Antibody Fv variants against the KH domain of ribosomal protein uS3

The target is the KH type-2 domain of small ribosomal subunit protein uS3 from Protochlamydia amoebophila.

Target sequence: IRAYLLKKPALVGVSAIKIKRMSGKVEVTIVTARPGLVIGKKGAEIDVLKGELSKLTGKEVWVAVEEVK

Starting Fv, with heavy and light chains each numbered sequentially: VH: EVQLVQSGAEVKKPGSSVKVSCKASGYSFSDNVFSWVRQAPGQGLEWMGVILPALDTANYAQKFQGRVTITADESTSTAYMELSSLRSEDTAVYYCARGRFLVIFSIYYWGQGTLVTVSS VL: NFMLTQPHSVSESPGKTVTISCTRSSGSIDDSYVQWYQQRPGSAPTTVIYEGNNRPSGVPDRFSGSIDSSSNSASLTISGLKTEDEADYYCQSYDSKELAMVFGGGTKLTVL

This is the structural model for those sequences.
């Protein structure tokens, strides 16, 4: 189940999620083999995630994507 | 493979609290989000709240705001749901449910469920 | 908040095809992914469709999900019905305004 789900566009290749808390900000780094899938068309997937996290934390959220290897 | 193993059934009196645990195995706990969903006998599924352990952030359904607390312990890979001021209508099976961080409100895996019976 | 409305029950014969609808009351069904869960009596739910039309490993390809924007609904289609498909089925989506999961009321599928 897990391996099959990880082949799907939004989830493929994510190996780690790093969180760094700063004064009034949260930086989320998504480490993935497939950065294009995480970013989405014109950054749409990242923008949705950023908005949701900002609402949930009440803080300014920055999202970065790092490629594995 | 991901497994979610919940604590055992409980019988509680009205006015008390219950805390249900959900131990996750087989992956990085911080890459996931956990929801709690309950089901009263003969009824449908009802969302209670979600926790994003990596952000130490929980969000609750309005119906349960003030009575529910959802927490996580990354060192033991365990999520918890505590429901206070129990009433008979809180009798239900309580499920923990796991999704991926990037898709916060999707469920891929379900725990086995924990029956909580509230009776005098 | 929006609601997801499902028929209370549907039935169909083995080998046939059934479609279970899930209609969103306000806002667009296209705003969020739709998931589908199967629950056999006495068991925990299991995910049969996630994030549109994806199937977890072990879920047969006769299960499929679709979206109809004009009727503001999602559908679960099960072809080649088997008696083991008899279960309750729930759709689920996400309310971005309330930051909450929304479940449909469930549909009891009977395989005659």
């Amino acid at each position: 189940i897990r391996a099959y789900l990880l082949k799907k566009p939004a989830l493929v290749g994510v190996s780690a999620i790093k969180i760094k808390r700063m004064s009034g900000k949260v930086e989320v780094t998504i480490v993935t083999a497939r950065p294009g899938l995480v970013i989405g068309k014109k950054g749409a997937e990242i923008d949705v995630l950023k908005g949701e996290l900002s609402k949930l934390t009440g803080k300014e959220v920055w999202v970065a994507v790092e490629e594995v290897k | 493979e991901v497994q979610l193993v919940q604590s055992g059934a409980e019988v509680k009196k009205p006015g008390s609290s219950v805390k249900v645990s959900c131990k996750a195995s087989g992956y990085s706990f911080s890459d996931n989000v956990f929801s709690w969903v309950r089901q009263a006998p003969g009824q449908g599924l009802e969302w209670m709240g979600v926790i994003l352990p990596a952000l130490d952030t929980a969000n609750y359904a309005q119906k349960f705001q003030g009575r529910v607390t959802i927490t996580a312990d990354e060192s033991t890979s365990t999520a918890y749901m505590e429901l206070s001021s129990l009433r008979s209508e809180d009798t239900a099976v309580y499920y923990c449910a796991r999704g991926r961080f990037l898709v916060i409100f999707s469920i891929y895996y379900w725990g086995q469920g924990t029956l909580v019976t509230v009776s005098s | 908040n929006f609601m997801l409305t499902q028929p209370h029950s549907v039935s169909e014969s083995p080998g046939k095809t059934v479609t279970i609808s899930c209609t969103r009351s306000s806002g667009s069904i296209d705003d969020s992914y739709v998931q589908w869960y199967q629950q056999r009596p006495g068991s925990a739910p299991t995910t049969v469709i996630y994030e549109g039309n994806n199937r977890p490993s072990g879920v047969p390809d006769r299960f499929s999900g679709s979206i109809d924007s004009s009727s503001n609904s999602a559908s679960l289609t099960i072809s080649g019905l088997k008696t083991e498909d008899e279960a309750d089925y729930y759709c689920q989506s996400y309310d971005s305004k309330e930051l909450a999961m929304v479940f449909g009321g469930g549909t009891k599928l009977t395989v005659l």

None of these antibodies has been made or assayed, so all structures and binding effects are predictions.

The first mutant combines heavy I104R with light Y50W and underperforms the starting design in silico. Heavy Ile104, in CDR-H3, grazes target Leu49, Glu52, Leu53 and Leu56, while light Tyr50, in the framework, rests against target Leu5 and Lys8. The mutant cannot be placed reliably. A charge beside those leucines or the larger ring could be responsible, and the starting design remains the parent.

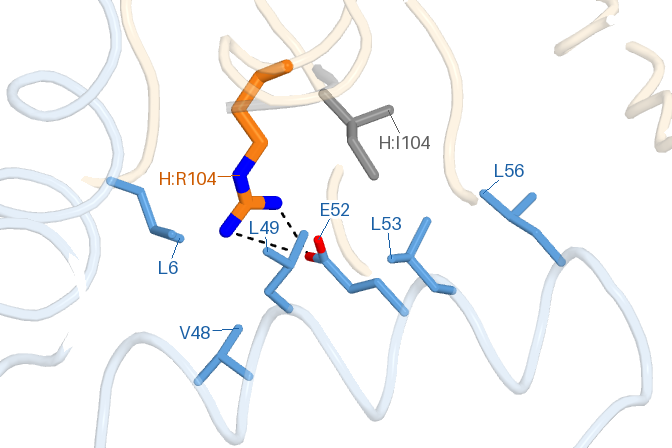
Heavy I104R, with the old side chain in gray, the new one in orange, and target residues including Leu49, Glu52, Leu53 and Leu56 in blue. Each close-up shows one of several predicted models, with close polar atoms joined by dashes; the discussion ignores those that don't recur across predictions.

With heavy Y27K, the modelled interface deteriorates. This CDR-H1 tyrosine has no consistent target contact in the parent and the mutant's pose is uncertain, so the contacts do not explain the result. The tyrosine stays.

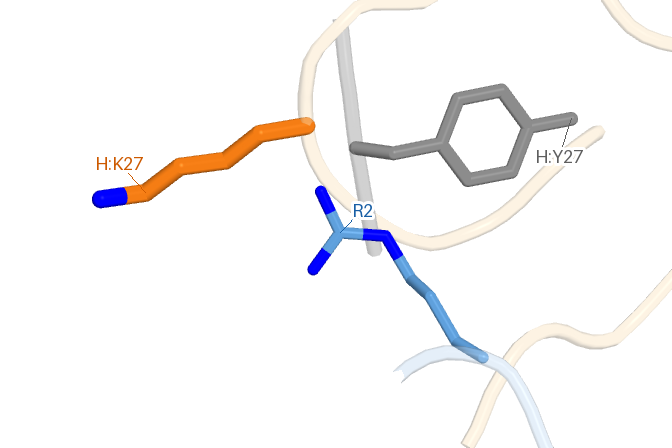
Heavy Y27K, laid onto the parent's pose, with target Arg2.

Heavy L55D, in CDR-H2, also underperforms in silico and is dropped. The leucine lies against target Ile19, Leu53 and Thr57, and its backbone hydrogen-bonds to target Arg21. No dependable pose emerges with aspartate, whose short, charged side chain probably suits this largely nonpolar patch poorly.

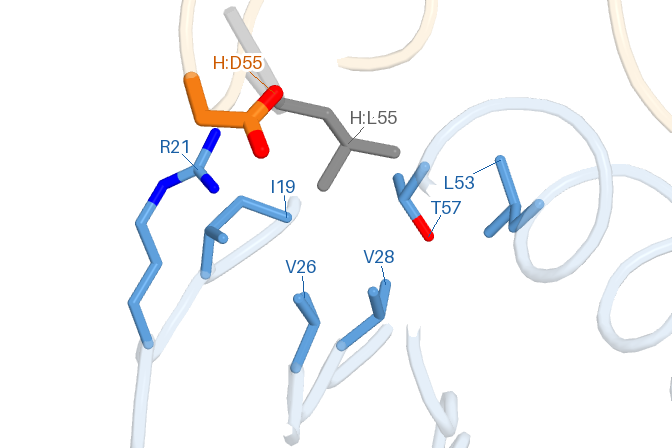
Heavy L55D, laid onto the parent's pose, with target Ile19, Arg21, Leu53 and Thr57.

Pairing heavy L102N with light S96N makes the modelled interface deteriorate. In the parent, heavy Leu102 of CDR-H3 packs against target Leu11 and Ile30, and the backbone of light Ser96 in CDR-L3 hydrogen-bonds to target Lys55. Putting a polar amide on a hydrophobic surface is a plausible cost, but the mutant's pose is unresolved and the swaps are not separated. Neither is kept.

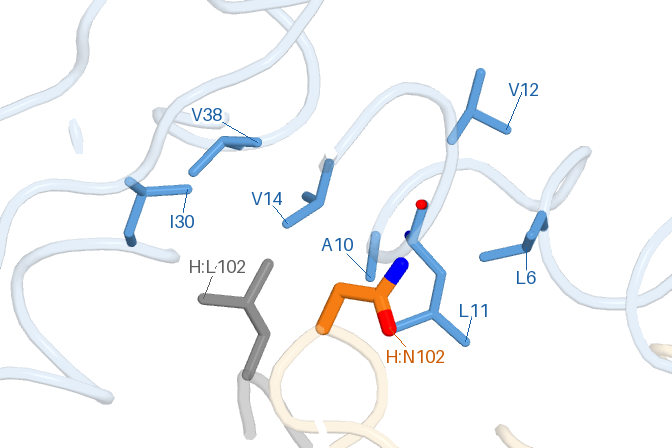
Heavy L102N, laid onto the parent's pose, among target residues including Leu11, Ile30 and Val38.

Heavy V103R outperforms the parent in silico. The CDR-H3 valine only brushes target Leu11, whereas arginine, in a shifted pose, packs against it and forms a salt bridge with target Glu45. Arginine seems to suit the spot because its long aliphatic stem can cover the leucine while its charged tip reaches the acid. This mutant becomes the parent.

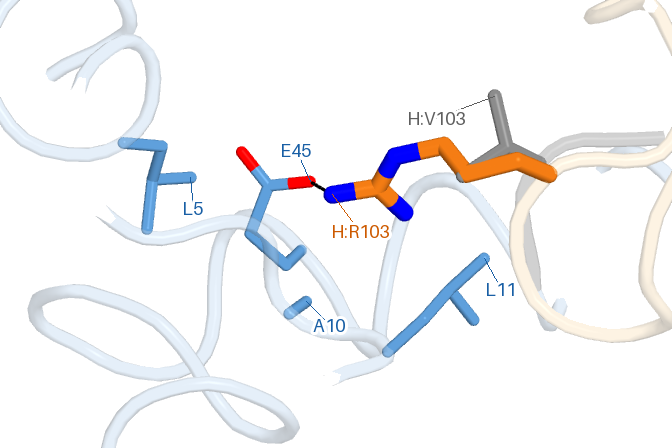
Heavy V103R with target Leu5, Ala10, Leu11 and Glu45.

The modelled interface deteriorates sharply with heavy N59W. The CDR-H2 asparagine sits against target Leu56, and with tryptophan the complex has no trustworthy arrangement. There may be too little room for an indole beside the target helix, even though the neighbor is hydrophobic. The asparagine is retained.

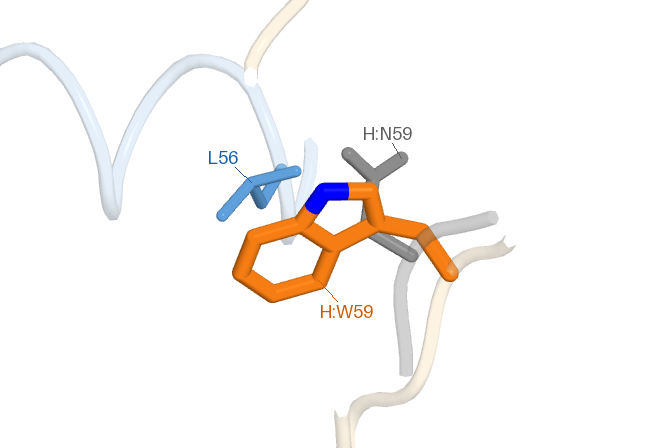
Heavy N59W with target Leu56.

With heavy R100F and light N54M together, the modelled interface improves. Heavy Arg100 in CDR-H3 contacts target Leu11, and phenylalanine covers target Leu6 as well, a natural setting for an uncharged ring. Light position 54, in CDR-L2, stays peripheral: asparagine skims target Leu5 and Lys7 through Pro9, and methionine skims only Lys7 and Lys8.

The pose shifts too, bringing heavy Ile104 onto target Leu49 and heavy Phe105 onto target Glu52, which loses its hydrogen bond with light Tyr94. Broader hydrophobic packing may explain the gain, though neither swap can be credited alone. Both enter the parent.

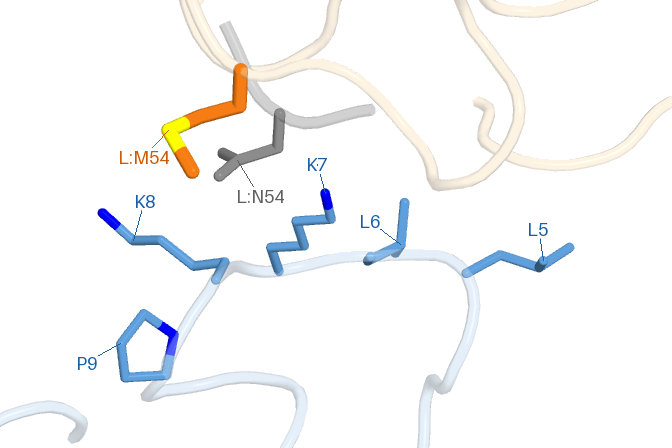
Light N54M with the target stretch from Leu5 to Pro9.

Light K97S performs about as well as the parent in silico and is not adopted. Lysine and serine at this CDR-L3 position both make only glancing contact with target Lys55. Heavy Tyr108 picks up packing against target Leu5, with no evident benefit.

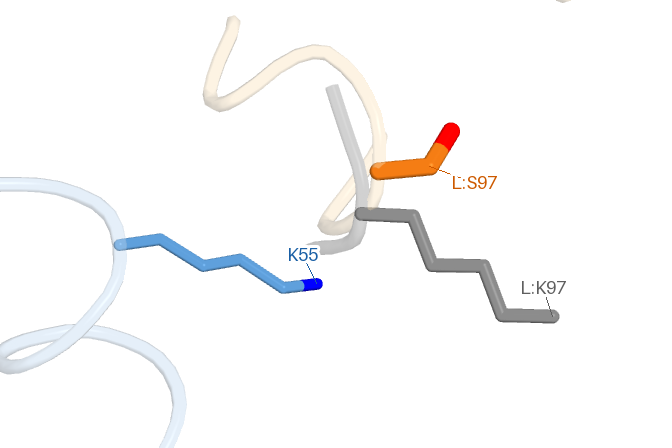
Light K97S with target Lys55.

Heavy Y27E leaves the modelled interface about as good as before. In the current parent the tyrosine leans on target Tyr4. Glutamate instead packs against target Ile1 and Arg2, hydrogen-bonds to their backbone and forms a salt bridge with Arg2. Heavy Val2, heavy Phe100 and light Ser57 also gain contacts at this end of the target. The cost of desolvating a charge and ordering a chain end may offset these additions, and the parent is unchanged.

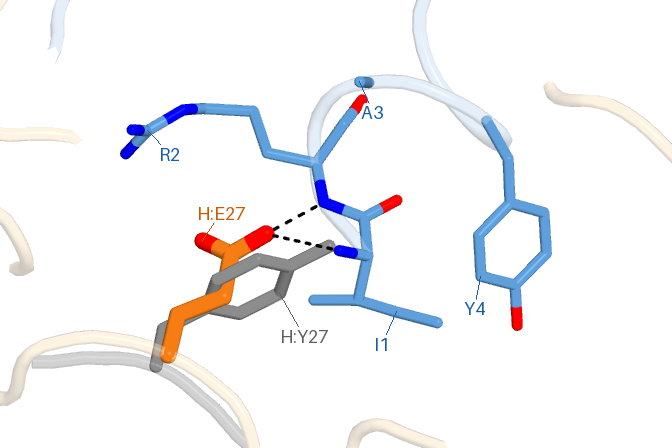
Heavy Y27E with target Ile1, Arg2, Ala3 and Tyr4.

The mutant carrying heavy R103V and light E51Q underperforms in silico. Valine still touches target Leu11 and removes the positive charge near target Lys8, but it gives up the salt bridge to target Glu45. In CDR-L2, light Glu51 packs and pairs its charge with target Lys8, whereas glutamine lies against target Pro9.

As the pose shifts, some packing is gained, including heavy Phe101 on target Ile19, while heavy Leu102 leaves target Val38 and heavy Phe105 leaves target Glu52. Lost charge pairing is a likely cause of the decline, consistent with the result for heavy V103R alone. Both swaps are discarded.

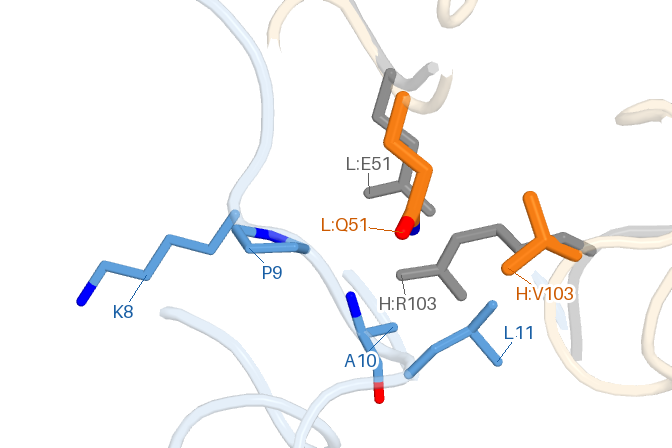
Light E51Q and heavy R103V, with the parent laid onto the new pose, beside target Lys8, Pro9, Ala10 and Leu11.

When light P56D is combined with light L99N, the modelled interface deteriorates. In CDR-L2, the proline's packing against target Leu6 gives way to an aspartate salt bridge with target Lys8. In CDR-L3, asparagine keeps the leucine's contacts with target Lys55 and Leu56 but loses Glu52. Heavy Phe100 and Ile104 gain some packing, yet the loss of nonpolar surface or of proline's rigidity may matter more. Neither swap is carried forward.

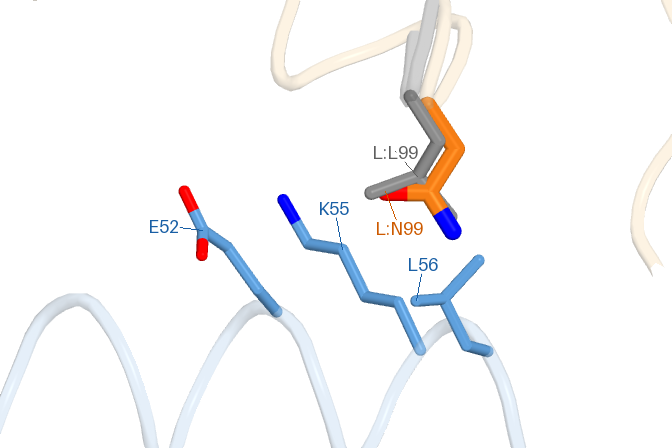
Light L99N with target Glu52, Lys55 and Leu56.

Light K97Y is roughly level with the parent in silico. Tyrosine, like lysine and serine, scarcely reaches target Lys55, which suggests that this side chain contributes little to the interface. The lysine stays.

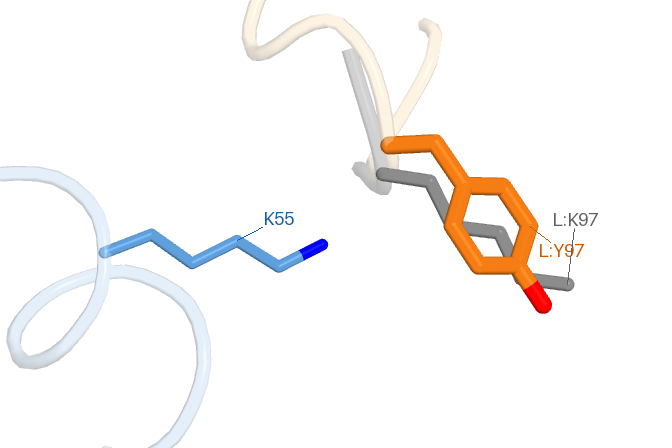
Light K97Y with target Lys55.

Heavy D31N outperforms the parent in silico by a wide margin. The CDR-H1 aspartate touches target Ile1, while asparagine packs against target Val14 and hydrogen-bonds to the backbone of target Leu11 and Val14. Its neighbors engage as well: heavy Tyr27 meets target Val12, and heavy Ser28 and Ser30 hydrogen-bond to the backbone of target Ser15 and Ile17, respectively. Heavy Leu102 loses contact with target Ile30.

Unlike a carboxylate, an amide can donate hydrogen bonds to backbone carbonyls, which may let the whole loop settle along the target. This mutant becomes the parent.

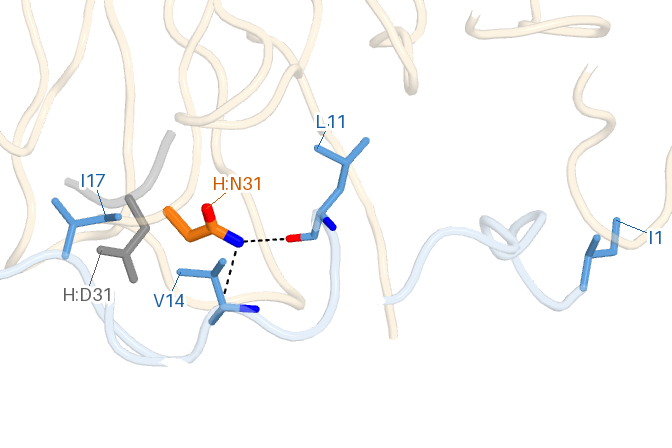
Heavy D31N with target Ile1, Leu11, Val14 and Ile17.

The modelled interface holds steady with heavy T57V. Threonine and valine are similar in shape and both rest on target Leu56, so the hydroxyl at this CDR-H2 position appears to matter little. The parent keeps its threonine.

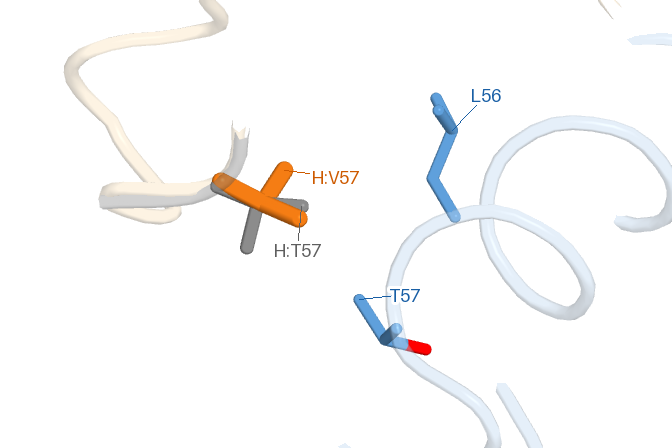
Heavy T57V with target Leu56 and Thr57.

Heavy N31I together with light M54K underperforms in silico. Isoleucine packs against target Val14, Ala16 and Ile17, but its side chain cannot make asparagine's hydrogen bonds. Light Met54 is at the edge of contact with target Lys7, and the lysine replacing it finds no stable partner.

The pose moves, separating heavy Tyr27, Ser28 and Phe100 from target Val12, Ser15 and Leu6, respectively, while heavy Ala54, heavy Tyr109 and light Ser96 gain contacts. Disrupted hydrogen bonding along CDR-H1 is a plausible cause, though a new positive charge near the target's lysines could contribute. Neither swap is kept.

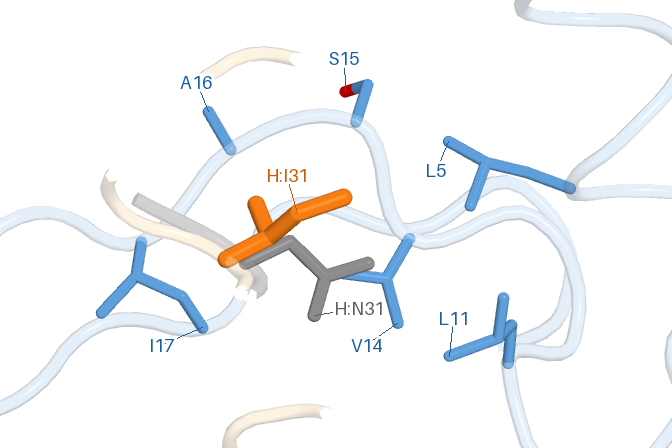
Heavy N31I with target residues including Leu11, Val14, Ala16 and Ile17.

The best design overall carries heavy D31N, R100F and V103R with light N54M. It far outperforms the starting Fv in silico, and its interface is predicted with confidence.

Final design: VH: EVQLVQSGAEVKKPGSSVKVSCKASGYSFSNNVFSWVRQAPGQGLEWMGVILPALDTANYAQKFQGRVTITADESTSTAYMELSSLRSEDTAVYYCARGFFLRIFSIYYWGQGTLVTVSS VL: NFMLTQPHSVSESPGKTVTISCTRSSGSIDDSYVQWYQQRPGSAPTTVIYEGNMRPSGVPDRFSGSIDSSSNSASLTISGLKTEDEADYYCQSYDSKELAMVFGGGTKLTVL

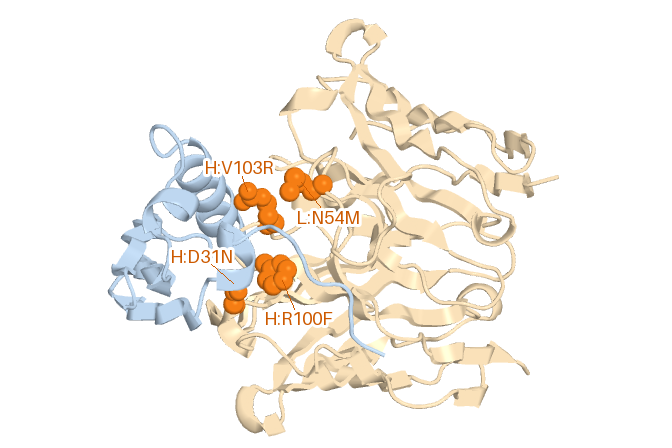
The whole final complex, with the target in pale blue, the binder in pale orange, and the side chains from heavy D31N, R100F, V103R and light N54M as orange spheres.

Against this target, the predictions favor a hydrophobic CDR-H3 at the center of the interface. Heavy Phe100, Leu102 and Tyr108 cover the patch around target Leu6, Leu11 and Val38, while heavy Phe101 and Ile104 cover the one formed by target Ile17, Val28, Leu49 and Leu53. Leucines at heavy 55 and light 99 extend the packing to target Ile19 and Leu56.

Around that center, they favor well-matched polar groups: an asparagine at heavy 31 to hydrogen-bond with the target backbone, and an arginine at heavy 103 to reach target Glu45. Each is supported by a single swap. The evidence for a ring at heavy 100, leucines at heavy 102 and light 99, and an acid at light 51 facing target Lys8 comes from paired swaps and is less certain. Light 97 and heavy 57 tolerate the alternatives tried.

The predictions disfavor aspartate at heavy 55, lysine at heavy 27 and especially a bulky tryptophan at heavy 59. The paired swaps also caution against making heavy 102, heavy 104 or light 99 polar or charged, and against giving up the backbone hydrogen bonds of heavy 31 for nonpolar packing.